# Mutations in a nanobody designed against maltose acetyltransferase

The target was maltose acetyltransferase from *Corynebacterium*, possibly a single domain of it.

Target sequence: MIASAGWEIAHPIVVGKQAWLGAGVIVLPGVTIGERAVIGAGSVVTHDIPDDTIAYGNPARVIRTANPHTTYEL

Starting nanobody, numbered sequentially along the chain: QVQLAETGGGLVQPGGARTLSCAASESISQILVLGWYRQAPGKPRELVAEIWLFGTIKYGDSLKGRFTISRDNAANTVNLQMNNLAPEDTALYYCNAENFGGGPLAEYWGQGTQVTVSS

The predicted pose of the binder on its target:
Amino acid sequence: MIASAGWEIAHPIVVGKQAWLGAGVIVLPGVTIGERAVIGAGSVVTHDIPDDTIAYGNPARVIRTANPHTTYEL
Amino acid sequence: QVQLAETGGGLVQPGGARTLSCAASESISQILVLGWYRQAPGKPRELVAEIWLFGTIKYGDSLKGRFTISRDNAANTVNLQMNNLAPEDTALYYCNAENFGGGPLAEYWGQGTQVTVSS
């Protein structure tokens, strides 16, 4: 993606390995989507999404977490 | 919709072992979260174990490494190996699946299988 354009000029979007984004997901600039995160179709991602989570909605919210070695705490 | 059927429950002596199996009516290779829950009489239902599509596993706090969940995509089952069972493990064990249903996650539950630990 960045090889042909200056995508790094502003606020890059980072998508982690094995992340799954449903159809019609919108990701705002500067957002990082964690590894193995799953974003439900039609979601609008306005802030970072942690690894190993499922997020959904507009704005997308984490609705599930499954890190077996770390309790997901706010 | 996904139908889930648990097998393997029954009476077991303290210190014993048991494997629960959950068969699904549809392919589990595309299901985001599969898990086992349990409910003892008069207590809230609690997570025993869950396994996510990419293999991430979470166990309930009270299990102390005695239980192991596995997903067998070829057999289309999710299994729970339980070791060193104690009376506090007596409960109705439920299989659970969560997947997208065109919006928020849809949940599917089995009817449950009873595990009773007593001498």
């Amino acid at each position: 993606m960045i090889a042909s354009a200056g995508w790094e000029i502003a606020h890059p979007i980072v998508v982690g390995k094995q992340a799954w984004l449903g159809a019609g997901v919108i990701v705002l600039p500067g957002v990082t989507i964690g590894e193995r995160a799953v974003i439900g179709a039609g979601s609008v991602v306005t802030h970072d999404i942690p690894d190993d989570t499922i997020a959904y909605g507009n704005p997308a919210r984490v609705i599930r977490t499954a890190n077996p070695h770390t309790t997901y705490e706010l | 919709q996904v139908q889930l059927a648990e097998t393997g429950g029954g009476l077991v002596q303290p210190g014993g072992a048991r494997t629960l199996s959950c068969a699904a009516s549809e392919s589990i290779s595309q299901i985001l979260v599969l898990g086992w829950y349990r409910q003892a009489p008069g207590k809230p239902r609690e997570l025993v174990a869950e396994i996510w599509l990419f293999g991430t596993i979470k166990y309930g706090d009270s299990l102390k490494g005695r239980f192991t969940i596995s997903r067998d995509n070829a057999a289309n089952t999710v299994n729970l190996q339980m070791n060193n069972l104690a009376p506090e493990d007596t409960a109705l064990y439920y299989c659970n699946a969560e997947n997208f249903g065109g919006g928020p996650l849809a949940e599917y539950w089995g009817q449950g299988t009873q595990v009773t630990v007593s001498s």

All structures and binding outcomes here were predicted by computer rather than measured.

## Trial 1: Leu53Ile

For the Leu53Ile variant, predicted affinity rose relative to the starting design. Leu53, in the binder's CDR2, had rested against target Trp20, whereas isoleucine only grazed target Val38. The binder also settled differently. Its Phe54 left target Gln18, but its Ile51 met target Glu73, and two backbone hydrogen bonds formed, from binder Gly55 to target Glu73 and from binder Ile57 to target Thr71.

The benefit probably came from this pairing with the target's C-terminal stretch, since residue 53 itself lost contact. The variant became the reference, the design on which new mutations were made and against which they were judged.

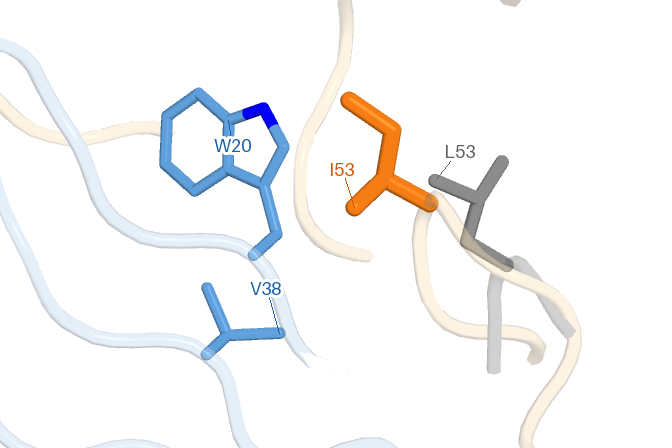
Leu53Ile is shown with the old side chain in gray, the new one in orange, and target residues Trp20 and Val38 in blue. Each close-up shows one of several predicted models, with close polar atoms joined by dashes; the text goes by what most predictions agree on, which may be fewer bonds.

## Trial 2: Gly55Ser

With Gly55Ser, the binder's predicted hold on the target loosened. Gly55 in CDR2 had made a backbone hydrogen bond to target Glu73, while serine found no lasting partner. Binder Ile51 and Ile57 also lost their contacts with target Glu73, and Ile57 its bond to target Thr71. Glycine allows backbone angles that other residues resist, so even a small side chain may have disturbed this pairing.

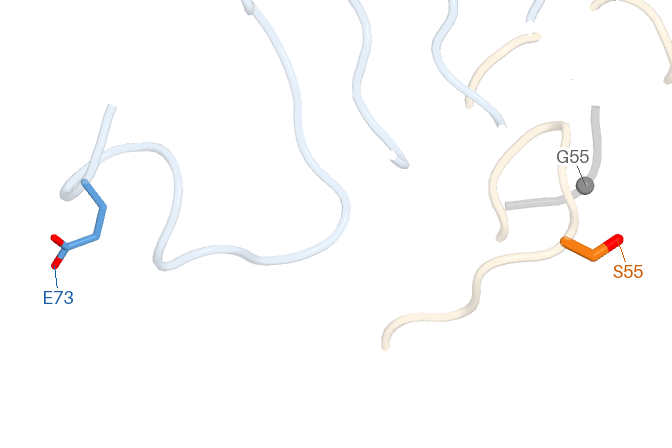
Gly55Ser is shown beside target Glu73.

## Trial 3: Gly103Arg

In the Gly103Arg mutant, predicted target binding was diminished. Gly103 in CDR3 had only brushed target Tyr56, and with arginine the binder could not be placed reliably. A long, charged side chain may have crowded the loop or altered its shape, though no contacts were available to test that idea.

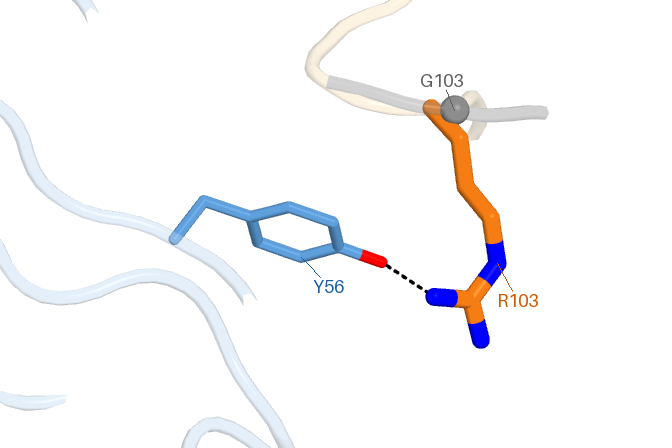
Gly103Arg is shown beside target Tyr56.

## Trial 4: Ile57Leu

Carrying Ile57Leu, the binder was predicted to bind about as before. Leucine kept this CDR2 position's backbone bond to target Thr71 and its contact with Glu73, and also lay against target Thr71 and Tyr72. The extra touching brought no clear benefit, suggesting that the shared backbone bond mattered more than side-chain shape. The reference kept isoleucine.

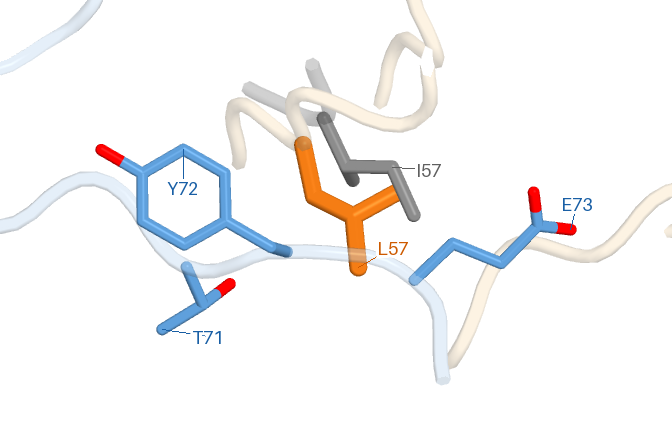
Ile57Leu is shown with target Thr71, Tyr72 and Glu73.

## Trial 5: Gly55Tyr

The predicted consequence of Gly55Tyr was worse binding. As with serine, the backbone bond to target Glu73 disappeared, and the new side chain made no consistent contact. Target Glu73 also lost binder Ile51 and its salt bridge with framework Arg71, while binder Leu32 parted from target Ile54. That two such different residues broke the same bond suggested that this arrangement of CDR2 depended on glycine.

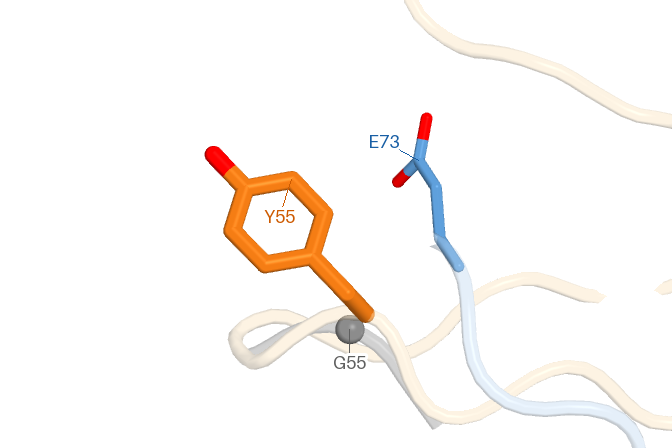
Gly55Tyr is shown beside target Glu73.

## Trial 6: Glu98Tyr

Against the reference, Glu98Tyr was computed to be weaker. Glu98 in CDR3 had formed a salt bridge with target Arg64. Tyrosine could lie against that arginine but could not balance its charge.

Binder Tyr37 gained a hydrogen bond to target Arg64, and binder Phe54 regained target Gln18. Meanwhile, binder Lys58 moved from target Asn67 to Ala66, and binder Phe100 lost target Tyr56. The new contacts apparently did not make up for the missing charge pair.

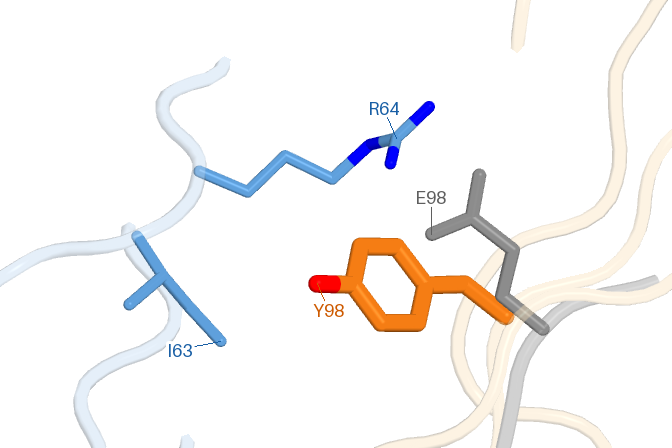
Glu98Tyr is shown with target Ile63 and Arg64.

## Trial 7: Ile57Pro

For Ile57Pro, predicted affinity fell. Proline has no backbone NH to donate, and position 57 lost both its bond to target Thr71 and its contact with Glu73. The binder repositioned, and its Ile51, Gly55 and Arg71 all let go of target Glu73.

New contacts, from binder Leu32, Lys58 and Glu98 to target Trp20, Ala66 and Arg64 respectively, did not compensate. Together with the tolerated leucine, this pointed to the backbone as the important part of residue 57.

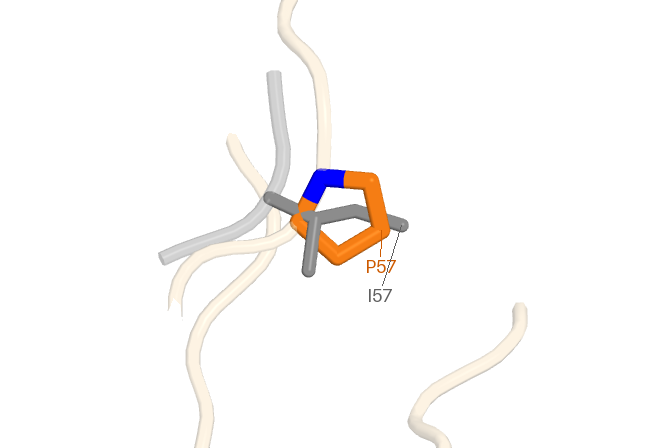
Ile57Pro is shown with the old binder laid onto the new pose, and no target residue is near enough to be drawn.

## Trial 8: Glu50Asp

The change Glu50Asp loosened the modelled hold on the target. Glu50 in CDR2 had supplied another salt bridge to target Arg64, and the aspartate variant gave no trustworthy docked structure. Aspartate keeps the charge but is one methylene shorter, so reach was a plausible cause.

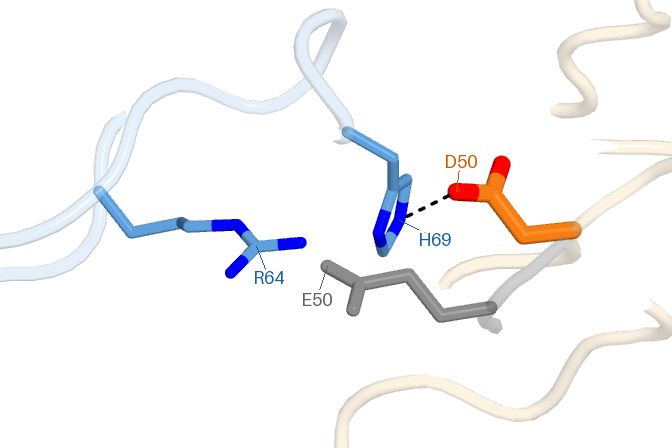
Glu50Asp is shown with target Arg64 and His69.

## Trial 9: Ile51Pro

Predicted binding of the Ile51Pro mutant was greatly diminished. Ile51 had leaned on target Glu73, and with proline the binder's placement became uncertain. Position 51 normally lies in the strand leading into the CDR2 turn. Proline may have distorted that strand, displacing the flanking Glu50 and Trp52 as well.

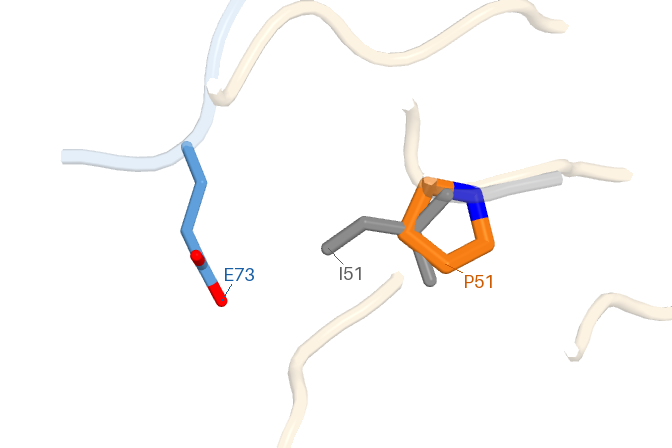
Ile51Pro is shown near target Glu73, with the variant laid onto the earlier design's pose.

## Trial 10: Phe54Thr

With Phe54Thr, the binder was predicted to bind the target more readily. Phe54 in CDR2 had sat against target Trp20 and Val38. Threonine instead contacted target Arg36 and hydrogen-bonded to its backbone, which phenylalanine's ring cannot do. Binder Leu32 and Ile53 both came against target Trp20.

The smaller residue seemed to add a polar anchor while leaving the tryptophan accessible to other hydrophobic side chains. This variant, Leu53Ile/Phe54Thr, became the reference.

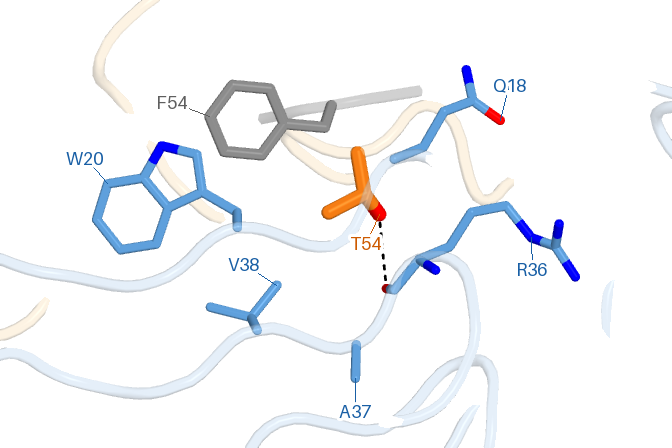
Phe54Thr is shown with target Gln18, Trp20, Arg36, Ala37 and Val38.

## Trial 11: Thr56Asp

Under Thr56Asp, predicted binding worsened sharply. Thr56 in CDR2 had nestled against target Asp52 and hydrogen-bonded to it, and the variant could not be docked with any certainty. Replacing a hydroxyl donor with a carboxylate would remove that bond and bring two negative charges together, a likely reason for so large a loss.

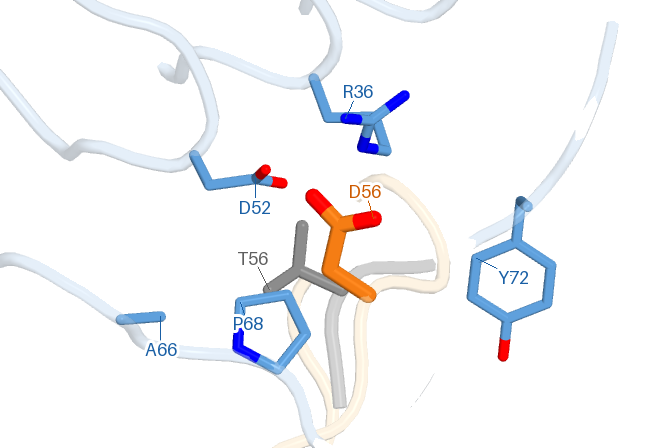
Thr56Asp, with the variant laid onto the earlier design's pose, is shown among target Arg36, Asp52, Ala66, Pro68 and Tyr72.

## Trial 12: Gly55Leu

Gly55Leu and the reference were roughly equivalent in predicted binding. In this reference, Gly55 only skimmed target Tyr72, and leucine made no persistent contact. Serine and tyrosine had been tried when Gly55 was bonded to target Glu73. Here that bond was already absent, so there may have been less to lose. Glycine was retained.

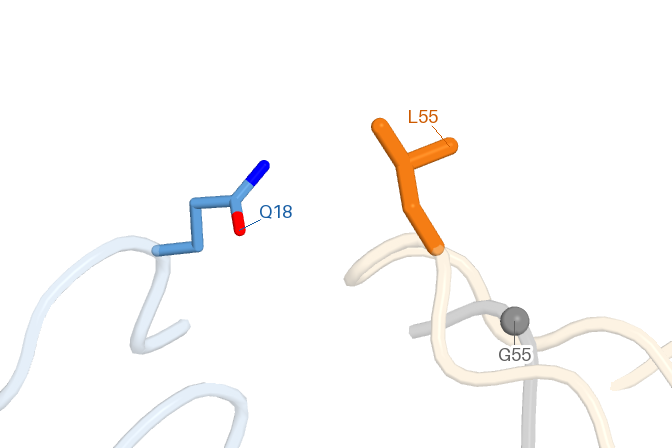
Gly55Leu is shown beside target Gln18.

## Trial 13: Tyr59Ser

For Tyr59Ser, computed affinity stayed about level. Neither residue at this CDR2 position engaged the target consistently, so the aromatic ring appeared to contribute little in this design. The reference kept tyrosine.

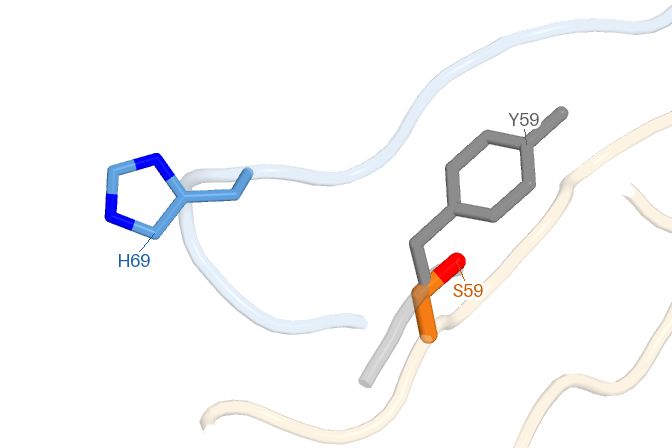
Tyr59Ser is shown beside target His69.

## Trial 14: Trp52Tyr

After the change Trp52Tyr, the predicted hold was far looser. Trp52 in CDR2 had spread across target Asp52, Thr53, Ile54, Thr65 and Ala66. Tyrosine still lay against target Ile54 and hydrogen-bonded to the backbone of Thr65 and Ala66, but no longer covered Asp52 or Thr53.

The binder shifted, its Lys58 reaching target Ala66 and its Leu105 leaving target Ile63. The broad indole surface seemed to be worth much more here than the new hydrogen bonds.

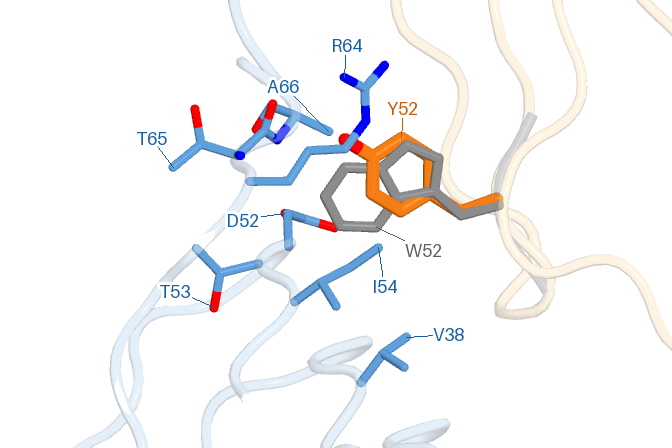
Trp52Tyr is shown with target Val38, Asp52, Thr53, Ile54, Arg64, Thr65 and Ala66.

## Trial 15: Gly102Asn

In the Gly102Asn mutant, predicted binding was essentially preserved. Gly102 in CDR3 had made only glancing contact with target Tyr56, and asparagine formed no stable interaction. The position appeared peripheral, and the mutation was not carried forward.

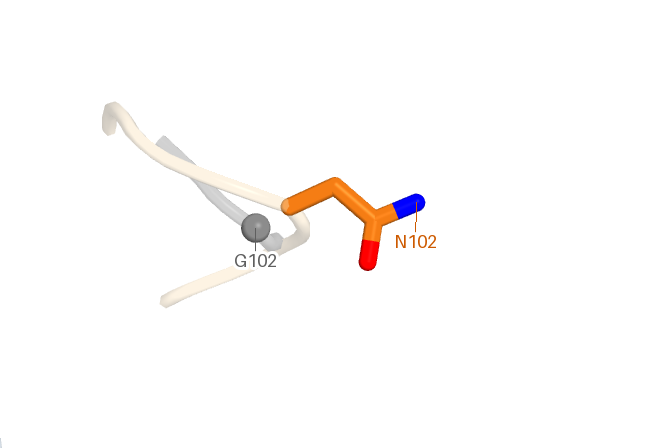
Gly102Asn is shown with the old binder laid onto the new pose, and no target residue lies within drawing range.

## Trial 16: Leu32Pro

Bearing Leu32Pro, the binder was predicted to bind much more readily. Leu32 in CDR1 had touched target Trp20 and Val38, whereas proline kept only Trp20. Binder Trp52 took over Val38, and binder Thr54 added target Ala19 and Trp20. Binder Thr56 lost its close packing with target Asp52 but kept the hydrogen bond, and binder Phe100 left target Gly40.

Proline's compact ring suits an aromatic face, and it may have stiffened CDR1 and let CDR2 sit closer. The contacts alone did not fully explain the size of the gain. The mutation was kept.

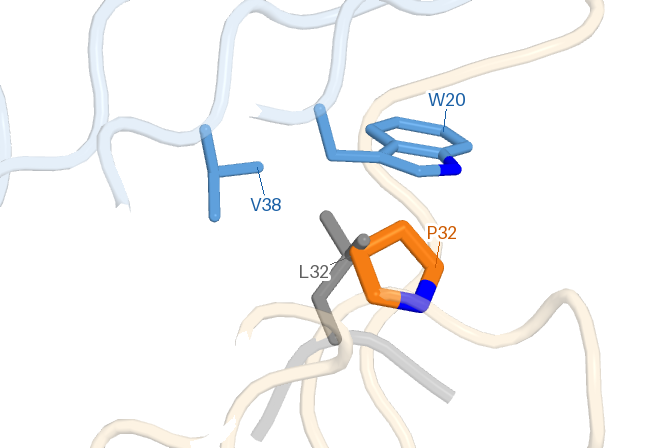
Leu32Pro is shown with target Trp20 and Val38.

## The resulting design

The best design overall was Leu32Pro/Leu53Ile/Phe54Thr. It was predicted to bind far better than the starting nanobody, and its interface was modelled with confidence.

Final sequence: QVQLAETGGGLVQPGGARTLSCAASESISQIPVLGWYRQAPGKPRELVAEIWITGTIKYGDSLKGRFTISRDNAANTVNLQMNNLAPEDTALYYCNAENFGGGPLAEYWGQGTQVTVSS

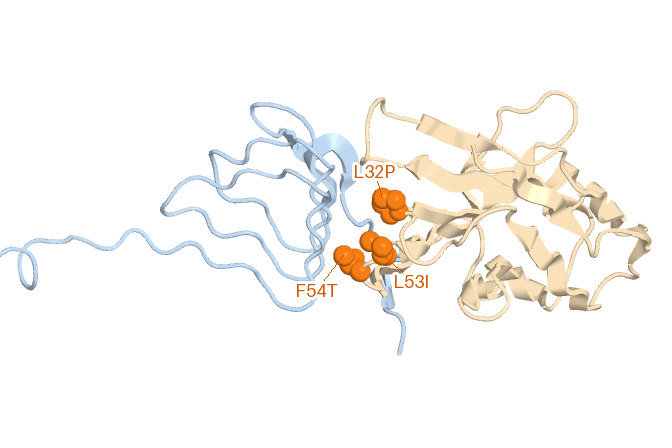
The whole final complex is shown with the target in pale blue, the binder in pale orange, and the side chains that differ from the start as orange spheres.

## What the predictions favored on this target

At the center, the predictions favored a broad aromatic residue, binder Trp52, over target Val38, Asp52, Thr53 and Ile54. Target Arg64 was best met by glutamates at binder positions 50 and 98, and target Asp52 by a hydrogen-bond donor, binder Thr56. Around target Trp20, the compact binder residues Pro32, Ile53 and Thr54 did best, with Thr54 also bonding to the backbone of target Arg36. Binder Phe100, never varied, covered target Ile54, Tyr56 and Ile63.

The target's C-terminal stretch favored backbone pairing. In the final design, binder Gly55 and Ile57 bonded to target Glu73 and Thr71, supported by binder Ile51 and Arg71. Leucine served equally well at binder position 57, and the substitutions tried at 59 and 102 made little difference.

The predictions argued against proline at binder positions 51 and 57, a side chain at 55 while its backbone bond was in place, and arginine at 103. They also disfavored shortening or removing the acids facing target Arg64, placing an acid opposite target Asp52, and shrinking the binder's central tryptophan.